# Fitting a nanobody to a DUF2249 domain

How does a binder cover a surface where greasy, polar and charged side chains lie close together? Burying nonpolar groups is generally favorable, but burying a hydroxyl or carboxylate strips away water that a new partner must replace. Our site, on a DUF2249 domain-containing protein from Halomicrobium, poses this problem across helices, strands and loops.

Target sequence: MAATRLDLRDVPPSERHPMIHTAFETLDSGEALEIVNDHEPRPLFYEFQAEVDAFDAESYVCERREEGKYVATLPKQ

Starting nanobody (VHH): QVQLQESGGGLVQAGGSLRLSCAASGSIANIESDGWYRQAPGKQRELLASILISGTTAYADSVKDRFTISRDNAKNTVYLQINSLKPEDTAVYYCNSRLKEGPRKYVTYWGQGTQVTVSS

Predicted starting complex, target first:
């Protein structure tokens, strides 16, 4: 699984989703996008599950690495 | 339709810098975001930096302390400043633009790429 890790912690929350959609759309099938966020991005997960057909929601992973650092993996199928 | 043309690549010594440009023309009013990517031979294409029309930027972890994306709205041009270059940065660099063409209707245009070669 090839992944690019995009750090969004300095991005205002209201602007994060457009950046994530843009990055995800350019992936090839079988690749994944990793994002670094300051909290678990549950609204993003539900938005992707509802709107993005290529999103492999069953393989989604979000790990808390430390206080204020969450790494979510969004696989593309 | 939007046409994107990258420029500014070339041969540079390790430790050097380049400024890449991505000039947009055509029906550019609906550009929502722009991005810079690179692809080295035998590797997958890698997102480096993204910029929204608002001016907000984000970077891949691998480059965020060396690369800077910026936009000149008067020239419809997005730049990527690439500093402290290493041989591992050798790749074709591409820009793209994502346009909103309606409710939940988006299209992405790509440039043809500019080669960056970093010698030791």
């Amino acid at each position: 699984m090839a992944a690019t890790r995009l750090d969004l912690r300095d991005v205002p929350p209201s602007e994060r989703h457009p950046m994530i959609h843009t990055a995800f759309e350019t992936l090839d099938s079988g690749e994944a996008l990793e994002i670094v966020n300051d909290h678990e991005p549950r609204p993003l997960f539900y938005e992707f599950q509802a709107e993005v057909d290529a999103f492999d929601a069953e393989s989604y992973v979000c790990e808390r690495r430390e206080e204020g650092k969450y790494v979510a993996t969004l696989p593309k199928q | 339709q939007v046409q994107l043309q990258e420029s500014g690549g070339g041969l540079v010594q390790a430790g050097g810098s380049l400024r890449l440009s991505c000039a947009a023309s055509g029906s550019i009013a609906n550009i929502e975001s722009d991005g810079w990517y690179r692809q080295a031979p035998g590797k997958q294409r890698e997102l480096l930096a993204s910029i929204l029309i608002s001016g907000t930027t984000a970077y891949a972890d691998s480059v965020k302390d060396r690369f800077t994306i910026s936009r000149d709205n008067a020239k419809n041009t997005v730049y990527l400043q690439i500093n402290s270059l290493k041989p591992e940065d050798t790749a074709v660099y591409y820009c793209n633009s994502r346009l909103k063409e309606g409710p939940r209707k988006y299209v992405t245009y790509w440039g043809q790429g500019t080669q960056v070669t970093v010698s030791s």

Residues are numbered sequentially along each chain, without an antibody numbering scheme. All structures and effects described here come from computation, and none has been checked by experiment.

In the starting model, the nanobody's CDR2 lies against target residues V11, E15 and M19, while CDR1 and CDR3 reach target T22. The framework also takes part, meeting target T26 and the strand around L6. Each mutant carries one new mutation in the nanobody and is compared with the parent sequence, meaning the best design up to that point.

## Y59V

Y59V, in CDR2, is expected to enhance affinity. The tyrosine's backbone hydrogen-bonds to that of target D7, whereas valine only grazes target R5 and L6. Nanobody A58 loses touch with L6, and nanobody K64 is no longer near the like-charged target R9. Relief of that repulsion may outweigh the lost contacts. V59 joins the parent sequence.

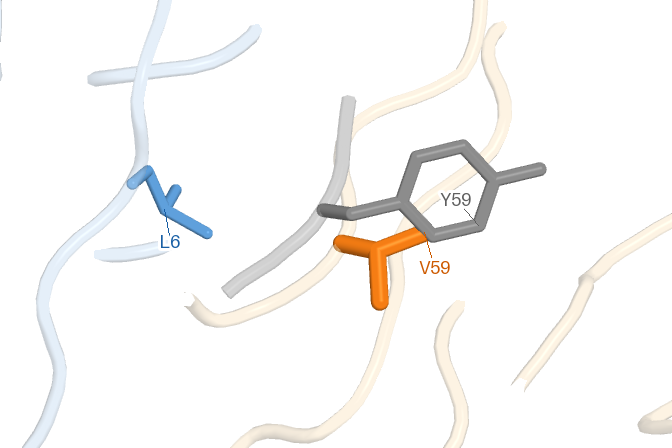
Y59V near target L6, with the old side chain in gray, the new one in orange and target residues in blue. Only one of the repeated predictions is pictured each time, with dashes for its possible hydrogen bonds; the text goes by what most predictions agree on, which may be fewer bonds.

## S33I

In CDR1, S33I is predicted to be very helpful. Serine offers a hydrogen bond to target T22; isoleucine instead rests against both M19 and T22. Nanobody Y37 also loses its hydrogen bond to target T26. Covering the methionine and the threonine's methyl group with hydrocarbon is probably worth more than these polar links. I33 is carried forward.

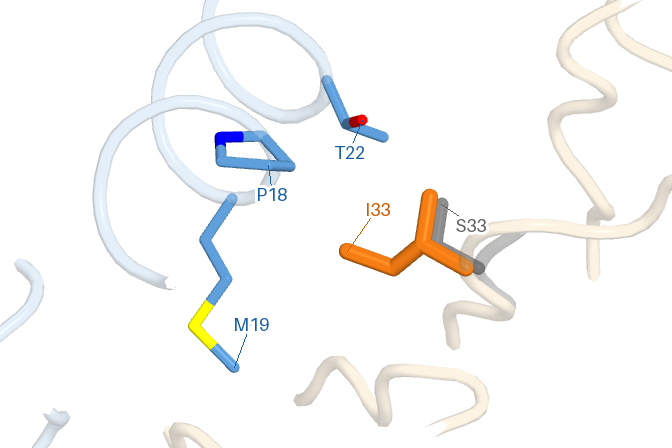
S33I with target P18, M19 and T22.

## E32Y

The neighboring mutation E32Y is expected to reduce affinity. Glutamate only brushes target P18, while tyrosine leans against it, and nanobody R98 gains a hydrogen bond to target T22. Aromatic rings often pair well with proline, so these contacts do not explain the decline. The parent sequence keeps E32.

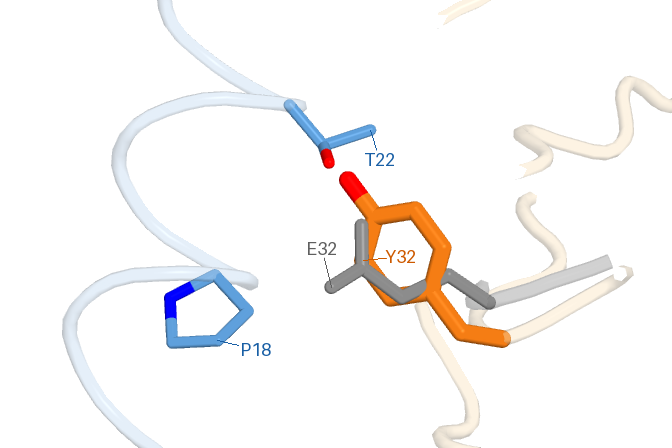
E32Y beside target P18 and T22.

## T56E

T56E, in CDR2, is predicted to be very harmful. Threonine does two jobs, touching target V11 and hydrogen-bonding to target E15. The mutant cannot be placed reliably on the target, so its contacts are unknown. A likely cause is the exchange of a hydrogen-bond donor for a carboxylate that would repel E15. T56 stays.

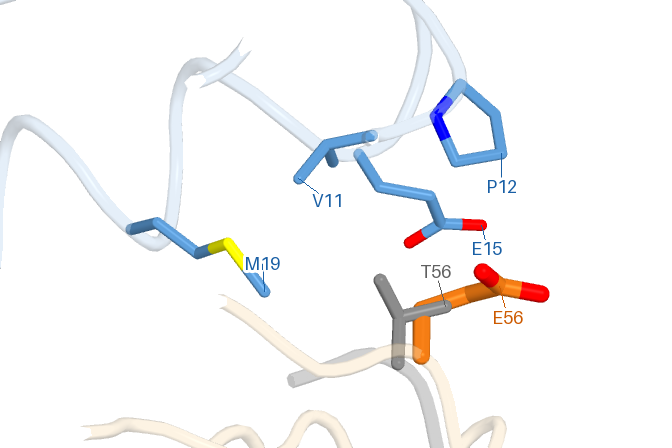
T56E with target V11, P12, E15 and M19.

## R98I

The CDR3 mutation R98I is predicted to be harmless, leaving affinity about the same. Arginine lies against target T22 and forms a salt bridge with E25; isoleucine keeps only the T22 contact. Elsewhere, nanobody Y37 regains its bond to target T26, and nanobody L47 adds packing and a backbone hydrogen bond with target T4. These gains may offset the missing salt bridge. With no clear advantage to switching, R98 remains.

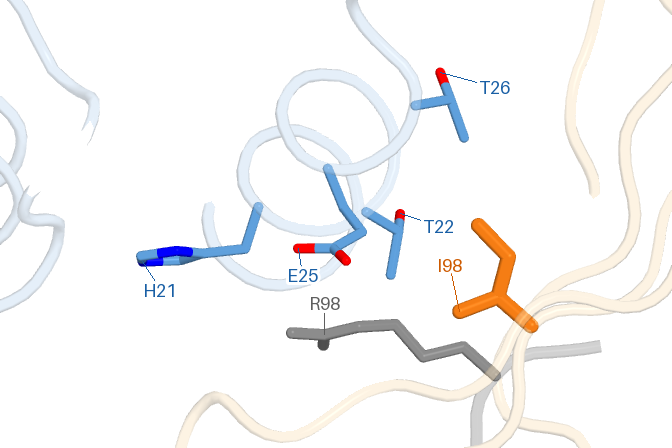
R98I near target H21, T22, E25 and T26.

## S54L

A large drop in affinity is expected from S54L in CDR2. Serine donates a hydrogen bond to target E15, and with leucine no dependable model of the complex emerges. Leucine has no side-chain donor and might crowd the carboxylate or shield it from water. The mutation is discarded.

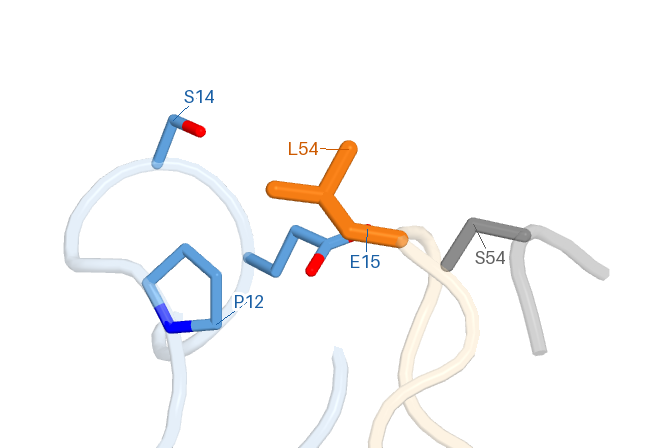
S54L, overlaid on the earlier design's pose, with target P12, S14 and E15.

## S54Y

S54Y is also predicted to be strongly harmful. The bond to target E15 disappears, and tyrosine finds no consistent partner on the target. It does carry a hydroxyl, but the ring presumably holds that group too far out to do serine's job. Serine is retained.

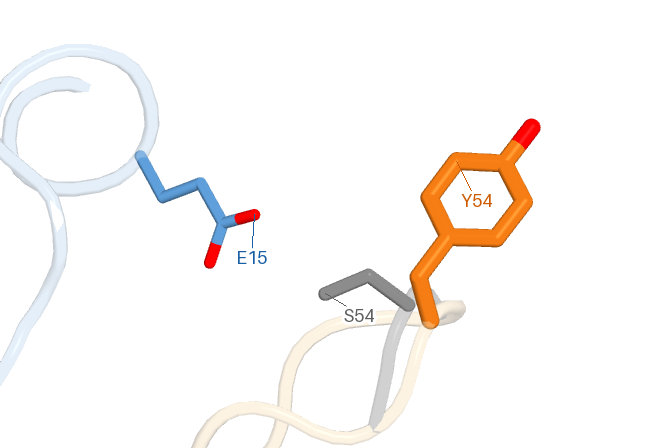
S54Y and target E15.

## R98L

R98L is expected to reduce affinity sharply. In place of arginine's contacts with target T22 and E25, there is no trustworthy binding arrangement to inspect. Loss of charge alone is a poor explanation, since isoleucine is tolerated here. The two isomers branch at different carbons, which may matter for local fit. The parent sequence is unchanged.

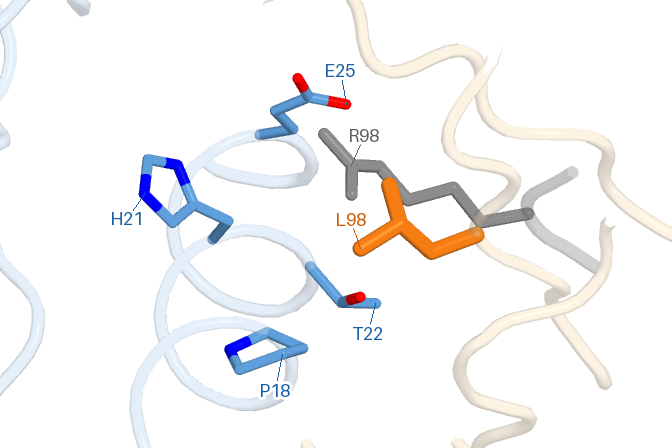
R98L with target P18, H21, T22 and E25.

## S54T

For S54T, the prediction is a large loss of affinity. Threonine preserves the hydrogen bond to target E15 and adds packing against it. Nanobody D34, Y37 and L47 gain contacts with target T22, T26 and T4, respectively, but nanobody I33 loses its hold on M19 and T22. The extra methyl group may shift the interface at the expense of that patch. Taken together, the mutants at position 54 suggest a need for a very small donor, and S54 stays.

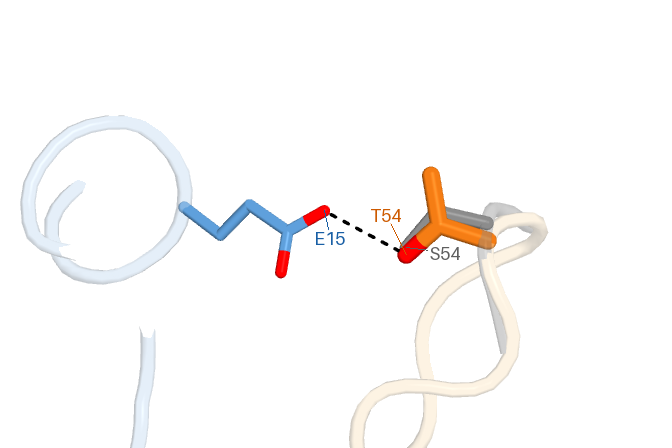
S54T beside target E15.

## A58E

A58E, in CDR2, is predicted to do considerable harm. Alanine sits against target M19, while the glutamate mutant yields no reliable docked structure. The larger side chain would probably push a charge into tight, largely nonpolar surroundings, where giving up water is costly. It is not adopted.

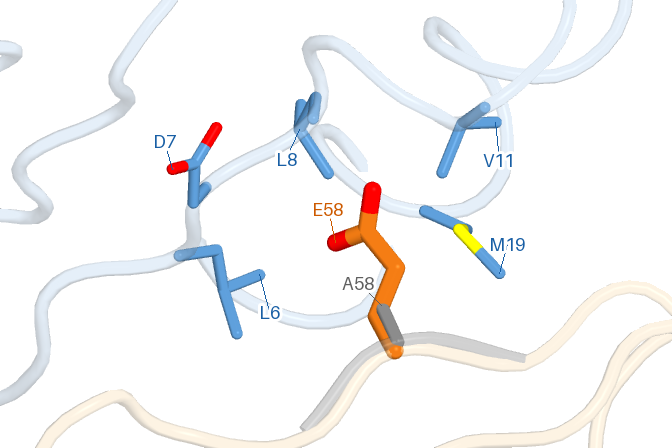
A58E, overlaid on the earlier design's pose, with target L6, D7, L8, V11 and M19.

## L52I

Affinity is expected to fall steeply with L52I in CDR2. Leucine lies across target E15 and M19, but with isoleucine the placement of the nanobody becomes uncertain. Size and hydrophobicity hardly change, which points to shape: branching next to the backbone may disturb the loop or its fit. L52 is kept.

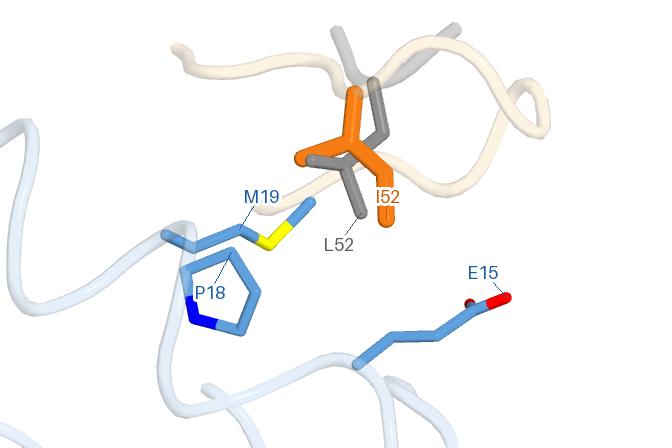
L52I with target E15, P18 and M19.

## S50Y

S50Y, also in CDR2, is predicted to be very harmful. Serine only skims target M19. Tyrosine reaches L6, M19, T22 and A23, and hydrogen-bonds to the A23 backbone. Nanobody Y37 and L47 gain contacts with target T26 and T4, yet L47 loses target A23 and nanobody R104 loses target E51. The ring may wedge itself in at its neighbors' expense, so a well-connected side chain need not improve the whole interface. S50 remains.

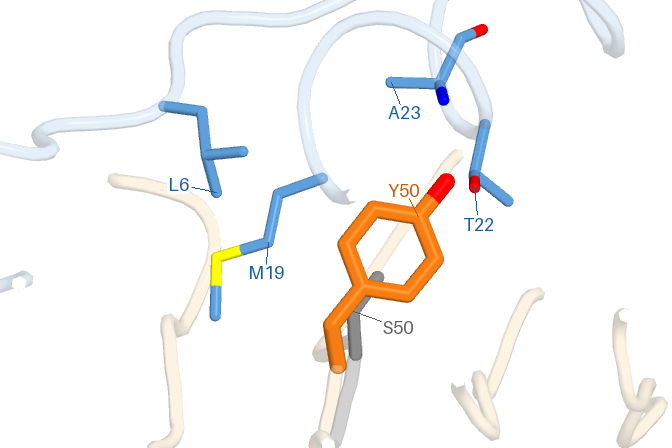
S50Y among target L6, M19, T22 and A23.

## A58L

We expect A58L to reduce affinity. Leucine extends alanine's contact with target M19 to L6 and L8, and nanobody D61 gains a salt bridge with target R5. However, nanobody T56 loses target V11. Leucine seems to suit this nonpolar spot better than glutamate, but its bulk may still displace CDR2. The parent sequence keeps alanine.

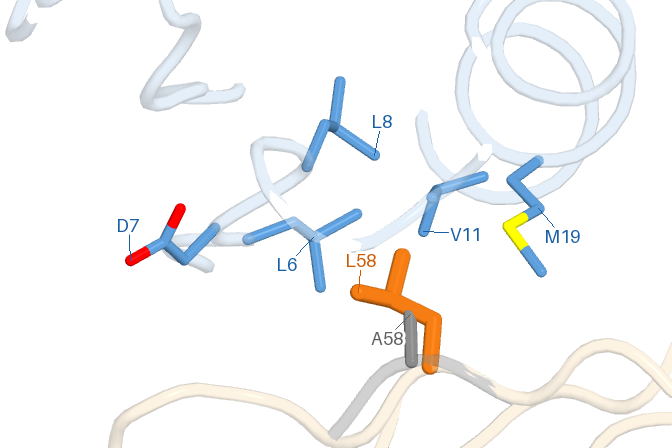
A58L with target L6, D7, L8, V11 and M19.

## R104Y

In CDR3, R104Y is expected to reduce affinity greatly. Arginine rests against target E51, whereas tyrosine makes no lasting contact with the target. No salt bridge is modelled for the arginine, but its reach and positive charge plausibly suit this acidic neighbor. R104 is retained.

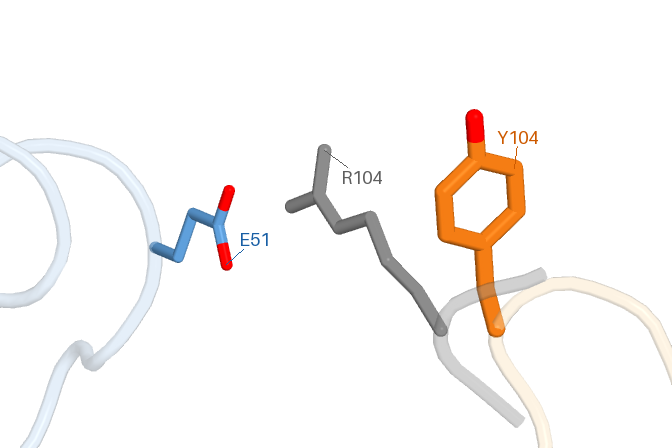
R104Y and target E51.

## N96H

N96H, at the base of CDR3, is predicted to be helpful. Asparagine lightly touches target T26, and histidine lightly touches both T22 and T26. Nanobody E32 now settles against target P18, and nanobody Y37 recovers its hydrogen bond to T26. The benefit may be indirect, although that same Y37 bond also appears in poorer mutants and cannot by itself explain it. H96 enters the parent sequence.

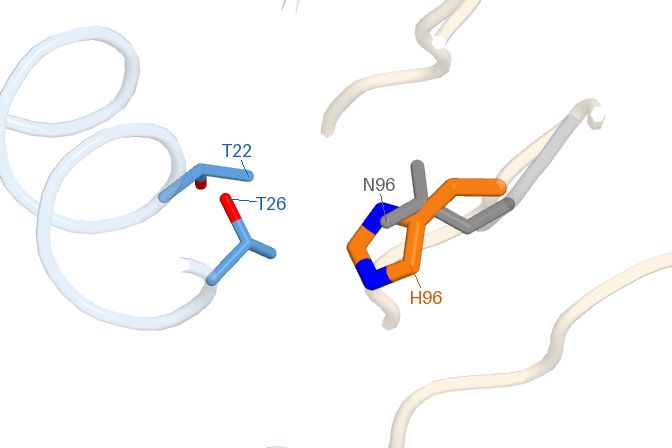
N96H near target T22 and T26.

## L52K

L52K is predicted to be highly harmful. Like leucine, lysine contacts target E15 and M19, but it forms no salt bridge. Nanobody I33, L47 and T56 gain contacts with target P18, T4 and E15, respectively, while nanobody E32 loses P18 and S54 loses its bond to E15. A flexible, charged chain probably replaces leucine's shape poorly, even beside an acid. The mutation is dropped.

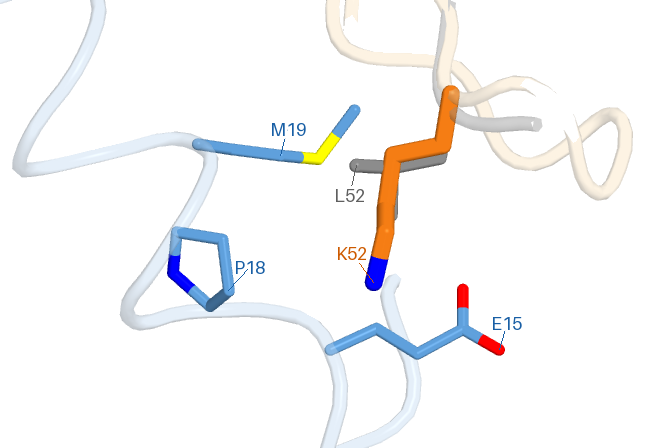
L52K with target E15, P18 and M19.

## I33Y

A large reduction in affinity is expected for I33Y. Isoleucine covers target M19 and T22, but tyrosine keeps only T22, and nanobody E32 loses target P18. With serine apparently too small and polar, and tyrosine too bulky, this position seems to suit a compact aliphatic group. I33 stays.

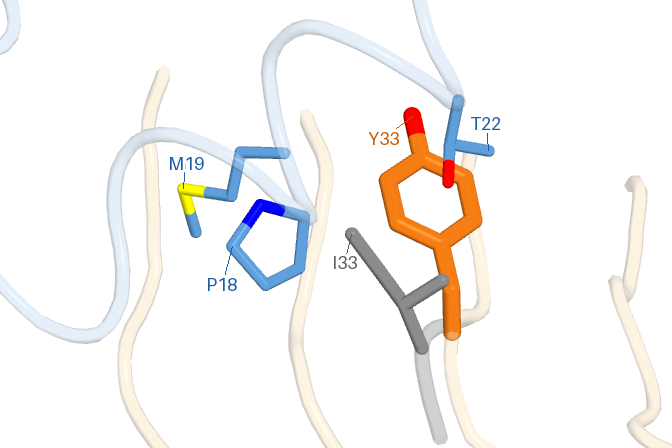
I33Y beside target P18, M19 and T22.

## L52Y

L52Y is predicted to be very harmful as well. Tyrosine keeps target E15 but trades M19 for P18. Nanobody I33 and T56 gain target P18 and P12, respectively, and nanobody E32 loses P18. The ring appears to rearrange its surroundings while giving up the methionine contact. As with isoleucine and lysine, the likely fault is a poorer match to the space leucine fills, so L52 remains.

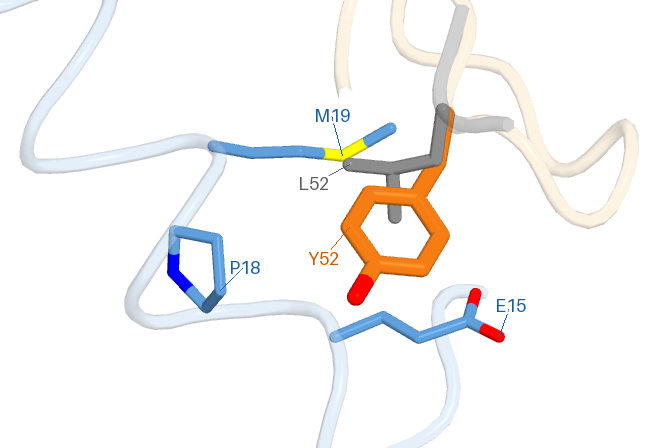
L52Y with target E15, P18 and M19.

## What this target wants from a binder

The best design combines S33I, Y59V and N96H. Its interface is modelled with confidence, and its predicted affinity is much greater than that of the starting nanobody.

Final sequence: QVQLQESGGGLVQAGGSLRLSCAASGSIANIEIDGWYRQAPGKQRELLASILISGTTAVADSVKDRFTISRDNAKNTVYLQINSLKPEDTAVYYCHSRLKEGPRKYVTYWGQGTQVTVSS

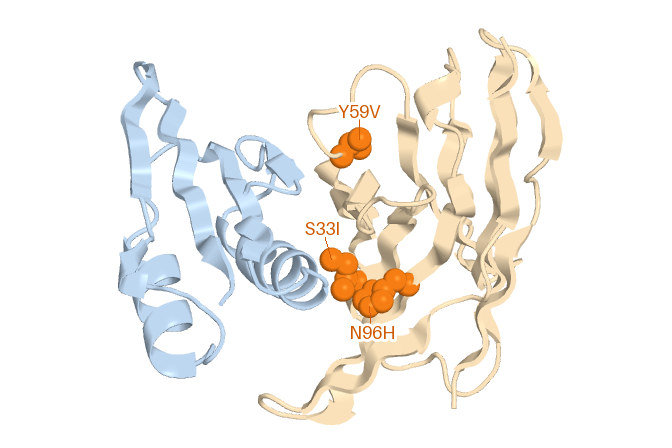
The whole final complex, with the target in pale blue, the nanobody in pale orange and side chains that differ from the start as orange spheres.

The predictions favor closely fitted aliphatic groups around target M19: isoleucine at nanobody position 33, leucine at 52 and alanine at 58, with a small serine nearby at 50. For target E15, they favor small hydroxyl donors, specifically serine at nanobody position 54 and threonine at 56.

Elsewhere on the nanobody, they favor valine at 59, histidine at 96 and arginine at 104, facing target E51. Position 98 accepts arginine or isoleucine against target T22, but not leucine. The framework supplies further contacts, though these residues are not varied here: Y37, R45 and W110 meet target T26, L47 covers target T4, L6 and A23, and D61 and K64 engage target R5 and D7.

The predictions argue against glutamate at nanobody positions 56 and 58, lysine at 52, and tyrosine at 32, 33, 50, 52, 54 or 104. Even conservative mutations such as L52I and S54T are strongly disfavored. Above all, they favor side chains that fit without disturbing the packing around target M19 or the hydrogen bonds to E15.